Editing a nanobody against a secreted Cytophagales protein

The target is a secreted protein from the bacterial order Cytophagales, or possibly one domain of it. The site combines hydrophobic and aromatic residues on strands with loops rich in acidic side chains.

Target sequence: MMHPLVILYVWLLGAVPAPEAAPLPAARDICQLKGSVYVTDNPQEAHFRVYIEEYESSAKLLVYSEENRLFADQPGLWHFTDKPAFANFKIYLAESRAFADFTIAYTDVASFAGCR

Starting nanobody: QVQLVESGGGSVQAGGSLRLSCAASGQPPSLLIRGWFRQAPGKEREGVAALITPSGKTYYADSVKGRFTVSLDNAKNTVYLQMNSLKPEDTALYYCAATRRWSDEPLEESAYHYWGQGTQVTVSA

Predicted starting complex, target first:
């Protein structure tokens, strides 16, 4: 008569909650992207494909690179990480605008970060 | 594919200066980190300097801090290593390296996916 208790114990332990990730924005909501970002070499792993523009005036979104993840708390403030489990979203650096979901350029002024 | 070509190597007397260049090609090169490595005869290849494009932040090995400066010319897609106050122990084959991926350890060889062929730097006593 140990099977019923083992089944109950397995049921109680079988639902391990995954770490809660930030909601992925819709394509229109890319202007709200913030937090930790992981850059992947696999486009199928990425939430977004992103093309880096040469000029800020050509980019949809200006990105400020935050060195402390706690300060990446406003749109366009991105903390780059090499740890995919801690990223709020993942990007692939597209080879062309045609493969990209949106375009970015980097800014060294945090107040400029965000969509144009 | 990204292709890296180093130039600017040569021979110089101790105390002298050299500027290495590393041009990147292969459209479009979305490179996040640019690095310089060196390998002296009989030694392991070691990280010398690195530059992260999102912030412009630079990193240096302790042995070269204050003497070497890494910089980037975005228009030419070229990274430079200005080497001042050269010493005989700086003699090595210098490689440029780059990656499209982020790394928290930009002086580690394993962070990089594209490598140049190397340019020789020789410093005479």
């Amino acid at each position: 008569m140990m099977h019923p208790l083992v089944i109950l114990y397995v049921w109680l332990l079988g639902a391990v909650p995954a770490p809660e990730a930030a909601p992925l924005p819709a394509a229109r909501d890319i202007c709200q992207l913030k937090g930790s970002v992981y850059v992947t070499d696999n486009p199928q792993e990425a939430h977004f494909r992103v093309y880096i523009e040469e000029y800020e005036s050509s980019a949809k979104l200006l990105v400020y690179s935050e060195e402390n993840r706690l300060f990446a708390d406003q749109p366009g403030l991105w903390h780059f990480t090499d740890k995919p489990a801690f990223a709020n979203f993942k990007i692939y650096l597209a080879e062309s605008r045609a493969f990209a979901d949106f375009t970015i350029a980097y800014t060294d002024v945090a107040s400029f970060a965000g969509c144009r | 594919q990204v292709q890296l070509v180093e130039s600017g190597g040569g021979s110089v007397q101790a105390g002298g200066s050299l500027r290495l260049s590393c041009a990147a090609s292969g459209q479009p090169p979305s490179l996040l980190i640019r690095g310089w490595f060196r390998q002296a005869p009989g030694k392991e290849r070691e990280g010398v300097a690195a530059l992260i494009t999102p912030s412009g932040k630079t990193y240096y090995a302790d042995s070269v801090k204050g003497r070497f400066t890494v910089s980037l010319d975005n228009a030419k897609n070229t990274v430079y290593l200005q080497m001042n106050s050269l010493k005989p122990e700086d003699t090595a084959l210098y490689y440029c390296a780059a990656t499209r991926r982020w790394s928290d350890e930009p002086l580690e060889e394993s962070a990089y996916h594209y490598w140049g062929q190397g340019t020789q730097v020789t410093v005479s006593a």

Residues are numbered sequentially along each chain, with no antibody numbering scheme. All structures and outcomes here are computed, and none has been checked in the lab. Each step makes one edit to the best design so far and is compared with that design.

The first step is I52F, in the nanobody's CDR2, where the isoleucine has no consistent contact with the target. Predicted binding is weaker, and the variant has no reliable pose. Contacts don't explain this, though the larger ring may disturb the loop.

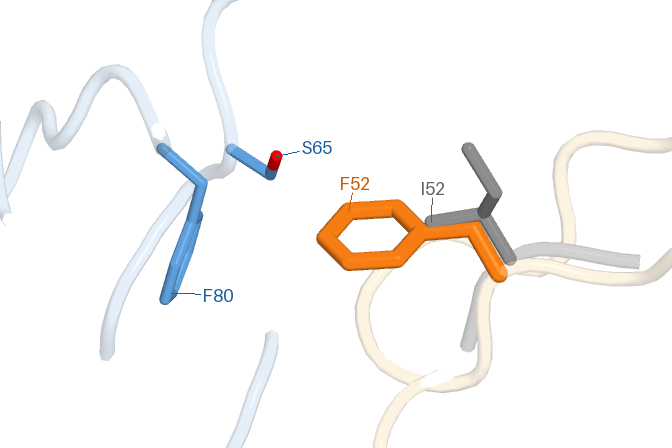
I52F near target S65 and F80, with the old side chain in gray, the new one in orange and target residues in blue. Each close-up shows one of several predicted models, with close polar atoms joined by dashes; some don't hold up in repeat predictions, and the text doesn't count them.

Next is D104L, in CDR3. The aspartate forms a salt bridge with target K83 and a backbone hydrogen bond with target D82, resting against D82 despite their shared charge. Predicted binding is much weaker, and the complex becomes uncertain. Removing the repulsion apparently does not pay for putting a greasy side chain beside charged ones.

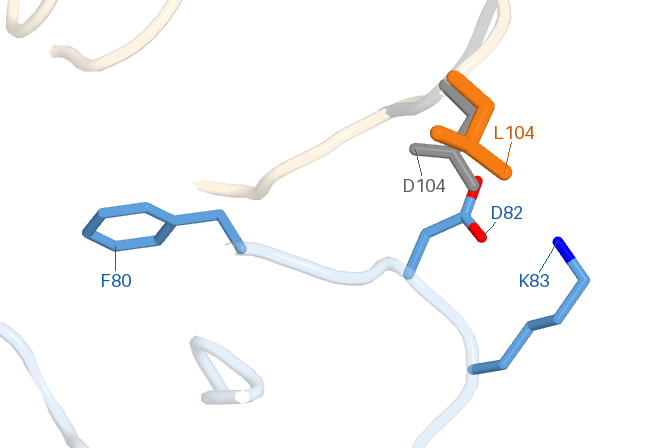
D104L laid onto the earlier pose, with target F80, D82 and K83.

D104N replaces the same aspartate, beside target D82 and K83, with a neutral residue of nearly identical shape. This also leaves predicted binding far weaker, with no dependable pose. Size and polarity seem insufficient, which points to the carboxylate itself.

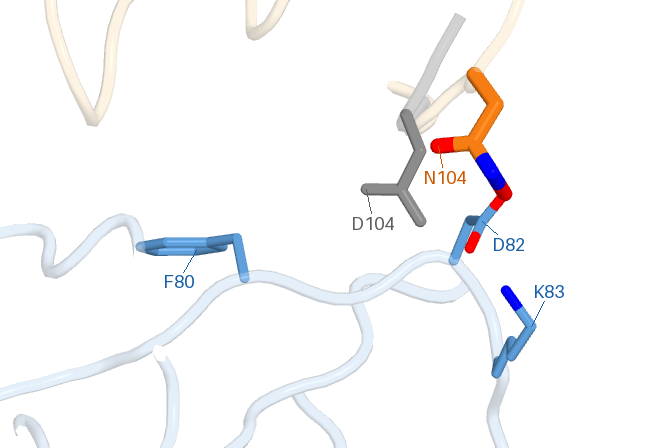
D104N beside target F80, D82 and K83.

In CDR1, L32V shortens a leucine that lies against target V39 and L93. The result is much weaker predicted binding and an unresolved placement. Valine is hydrophobic too, but it probably cannot reach far enough to cover this patch.

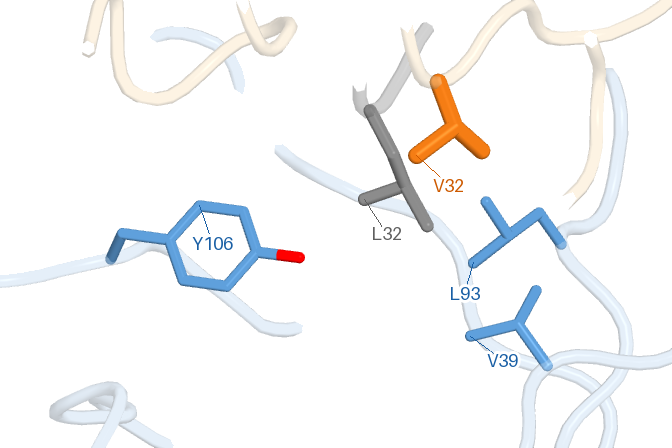
L32V with target V39, L93 and Y106.

W102Y changes a CDR3 tryptophan that covers target F80, T81 and D82 and hydrogen-bonds to the F80 backbone. Predicted binding is stronger, and the edit is carried forward. Tyrosine covers the same stretch without that hydrogen bond, so the bond looks dispensable. The smaller ring may simply fit this loop more comfortably.

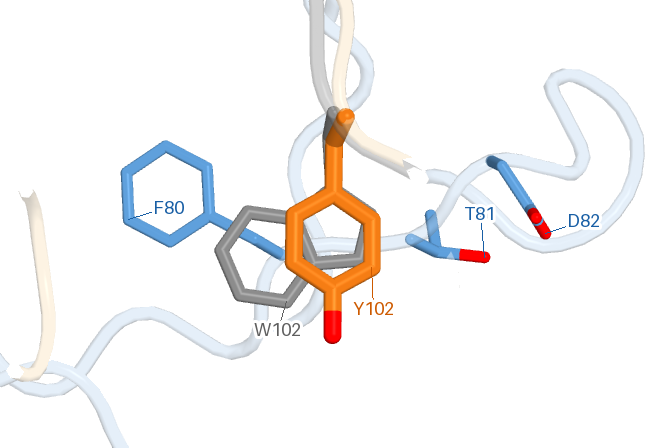
W102Y against target F80, T81 and D82.

D104L is now tried alongside Y102. In this design the aspartate keeps its backbone hydrogen bond to target D82 and stays near that like charge, but shows no salt bridge to K83. Again predicted binding is far weaker, with no trustworthy pose. The salt bridge may therefore be only part of the story, and aspartate could also help shape CDR3.

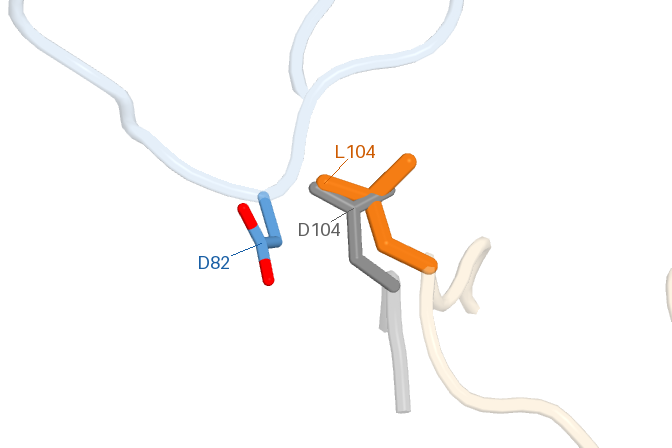
D104L next to target D82.

Y102N puts a small amide in place of the ring lying on target F80, T81 and D82. Predicted binding becomes much weaker, and the nanobody can no longer be placed with confidence. Both tryptophan and tyrosine offer a broad, flat face, which this loop seems to need.

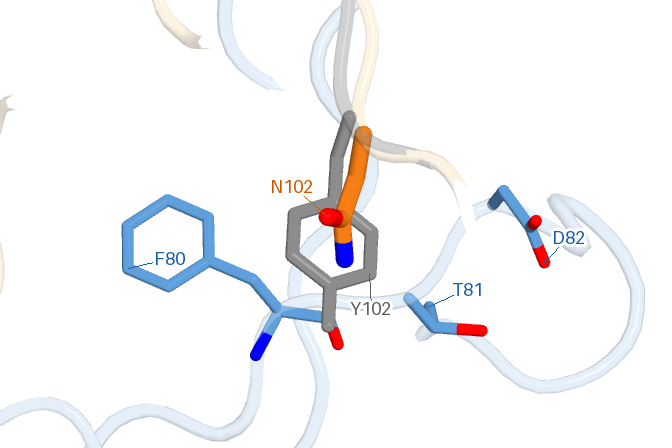
Y102N laid onto the earlier pose, with target F80, T81 and D82.

Back in CDR2, P54S replaces a proline nestled against target F80 and Y106. The variant has far weaker predicted binding and no settled pose. Proline rings sit well on aromatic faces and stiffen the backbone, and serine likely gives up both advantages.

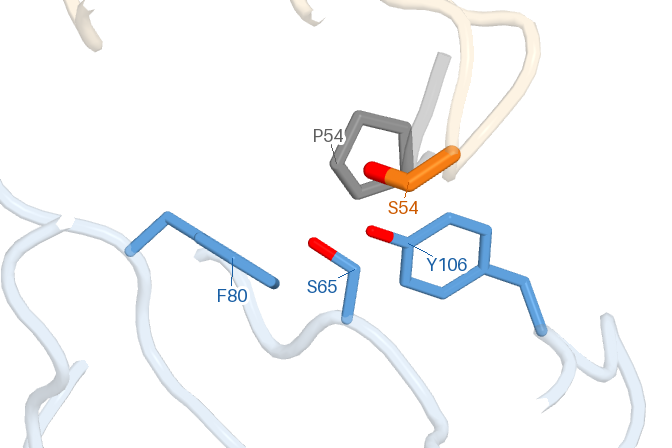
P54S laid onto the earlier pose, with target S65, F80 and Y106.

S30P edits a CDR1 serine that touched target L93 in the starting design. Predicted binding is much weaker, and the pose is in doubt. Proline restricts the backbone and removes its amide hydrogen, which may distort the loop leading to nanobody L32.

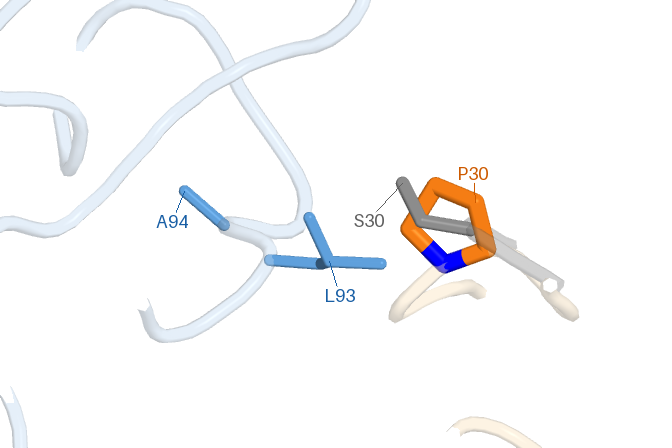
S30P near target L93 and A94.

R100G removes a CDR3 side chain. The arginine forms a salt bridge with target D41, leans on Y92 and hydrogen-bonds to the L93 backbone. Without it, predicted binding is far weaker and no convincing complex emerges. Glycine offers neither reach nor charge, and may also loosen the loop.

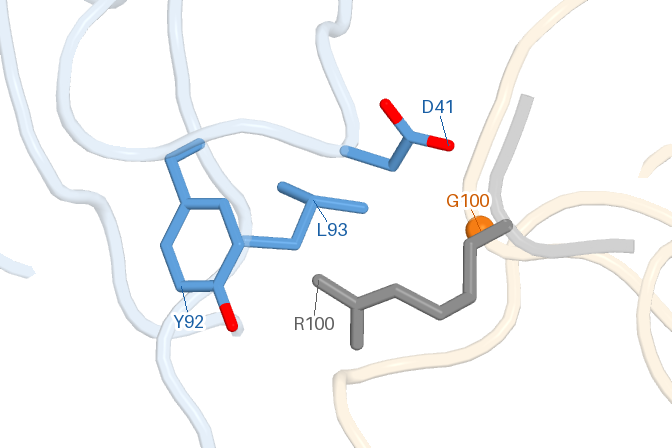
R100G with target D41, Y92 and L93.

S55F enlarges a CDR2 serine that only grazes target S65. Predicted binding comes out much weaker. The phenylalanine does make contact with target S65, F80 and Y106, but nanobody T53 loses touch with Y106, and P54 with F80. The ring seems to displace its neighbours, so its new contacts come at the cost of the existing fit.

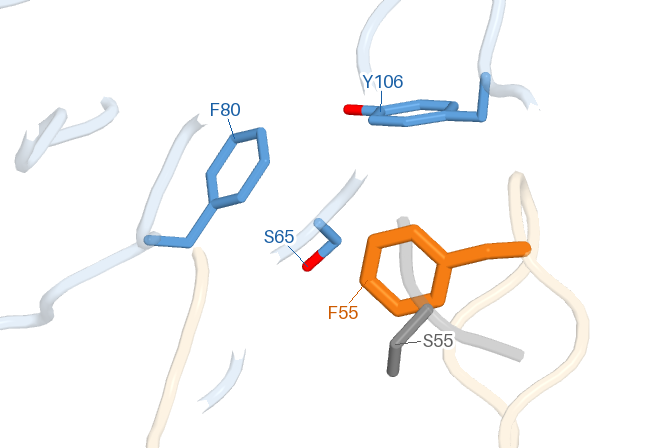
S55F among target S65, F80 and Y106.

R100W swaps the arginine that engages target D41, Y92 and L93 for a large aromatic. Much weaker predicted binding follows, with an uncertain pose. Bulk evidently cannot stand in for a flexible, positively charged hydrogen-bond donor.

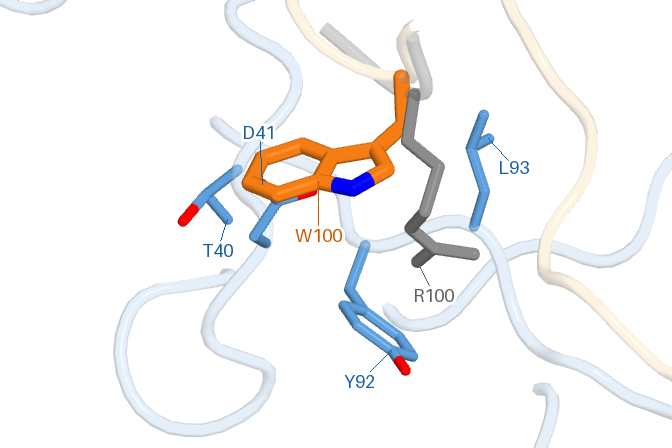
R100W laid onto the earlier pose, with target T40, D41, Y92 and L93.

T53V exchanges a hydroxyl for a methyl group on a CDR2 residue that rests against target Y106. Predicted binding is stronger, so valine joins Y102 in the best design so far. The Y106 contact remains, and nanobody K57 gains close contact with target E67. Valine keeps threonine's branched shape while probably offering the aromatic ring a better nonpolar partner.

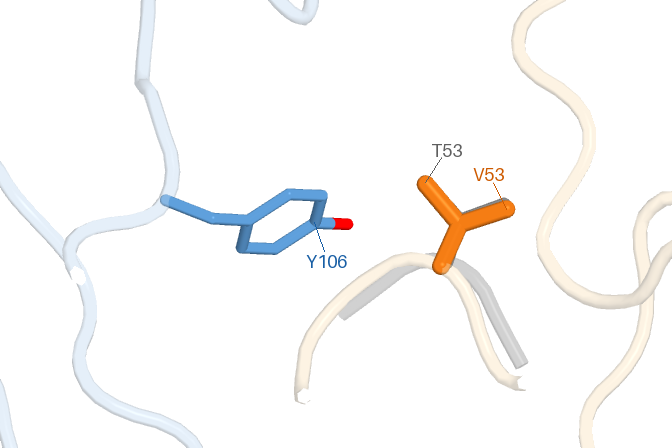
T53V against target Y106.

R100S is made in this updated design, where the arginine still hydrogen-bonds to the target L93 backbone but pairs with E95. Predicted binding is far weaker, and the placement is unreliable. Serine is polar but short and uncharged. Taken with glycine and tryptophan, it suggests that the position needs reach and positive charge together.

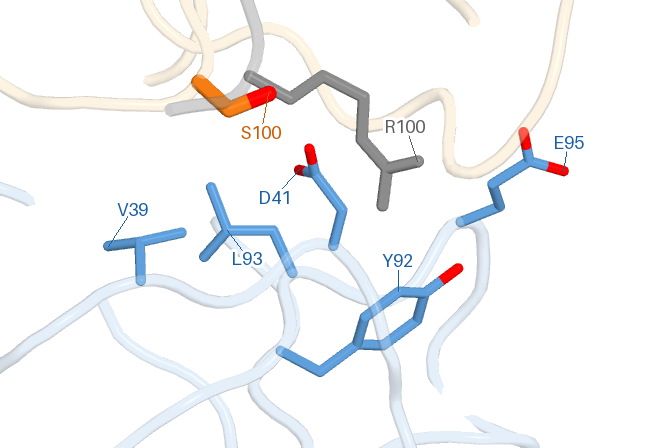
R100S with target V39, D41, Y92, L93 and E95.

P29N changes a CDR1 proline that has no lasting contact with the target. With asparagine, predicted binding is stronger, and the edit is kept. The new side chain only brushes target I52, E53 and E54, too lightly to explain much. Freeing the backbone may let CDR1 settle more favorably.

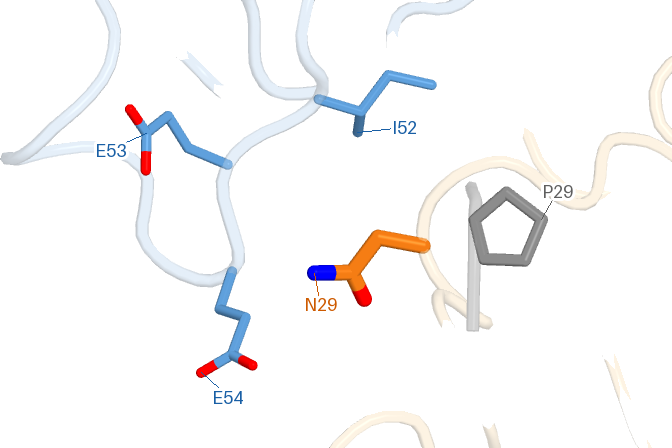
P29N near target I52, E53 and E54, with the old nanobody laid onto the new pose.

The best design overall is P29N+T53V+W102Y. Its predicted binding is much stronger than that of the starting nanobody, and its interface is modelled with confidence.

Final nanobody: QVQLVESGGGSVQAGGSLRLSCAASGQPNSLLIRGWFRQAPGKEREGVAALIVPSGKTYYADSVKGRFTVSLDNAKNTVYLQMNSLKPEDTALYYCAATRRYSDEPLEESAYHYWGQGTQVTVSA

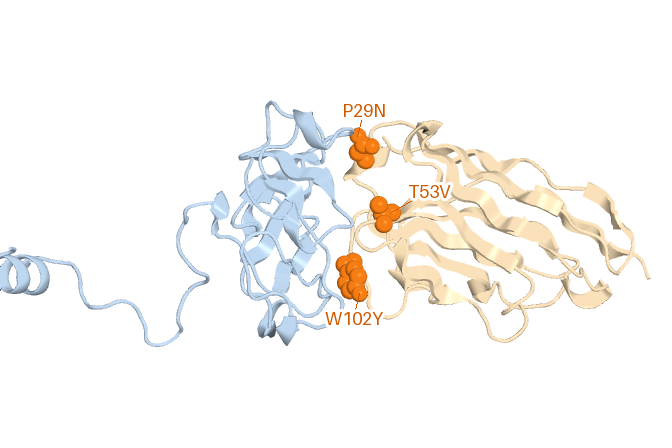
The whole final complex, with the target in pale blue, the nanobody in pale orange and the side chains that differ from the start as orange spheres.

On the target's nonpolar surfaces, the predictions favor a close fit: nanobody L32 on target V39 and L93, V53 and P54 at the aromatic patch of target F80 and Y106, and an aromatic at nanobody position 102 across target F80 to D82, with tyrosine preferred to tryptophan.

Around those surfaces, they favor charged side chains. Nanobody R100 finishes with hydrogen bonds to target Y92 and the L93 backbone, while D104 sits against target D82 and pairs with K83. Nanobody R101 and K57 form salt bridges with target D41 and E67, and Q27 touches target E95, though no edit tests these positions.

In the nanobody, the predictions argue against shrinking L32 or Y102, replacing P54 with serine, neutralizing R100 or D104, adding phenylalanine at 52 or 55, and placing proline at 30. They also prefer asparagine to proline at 29. What this target appears to reward is modest adjustment that preserves the existing fit.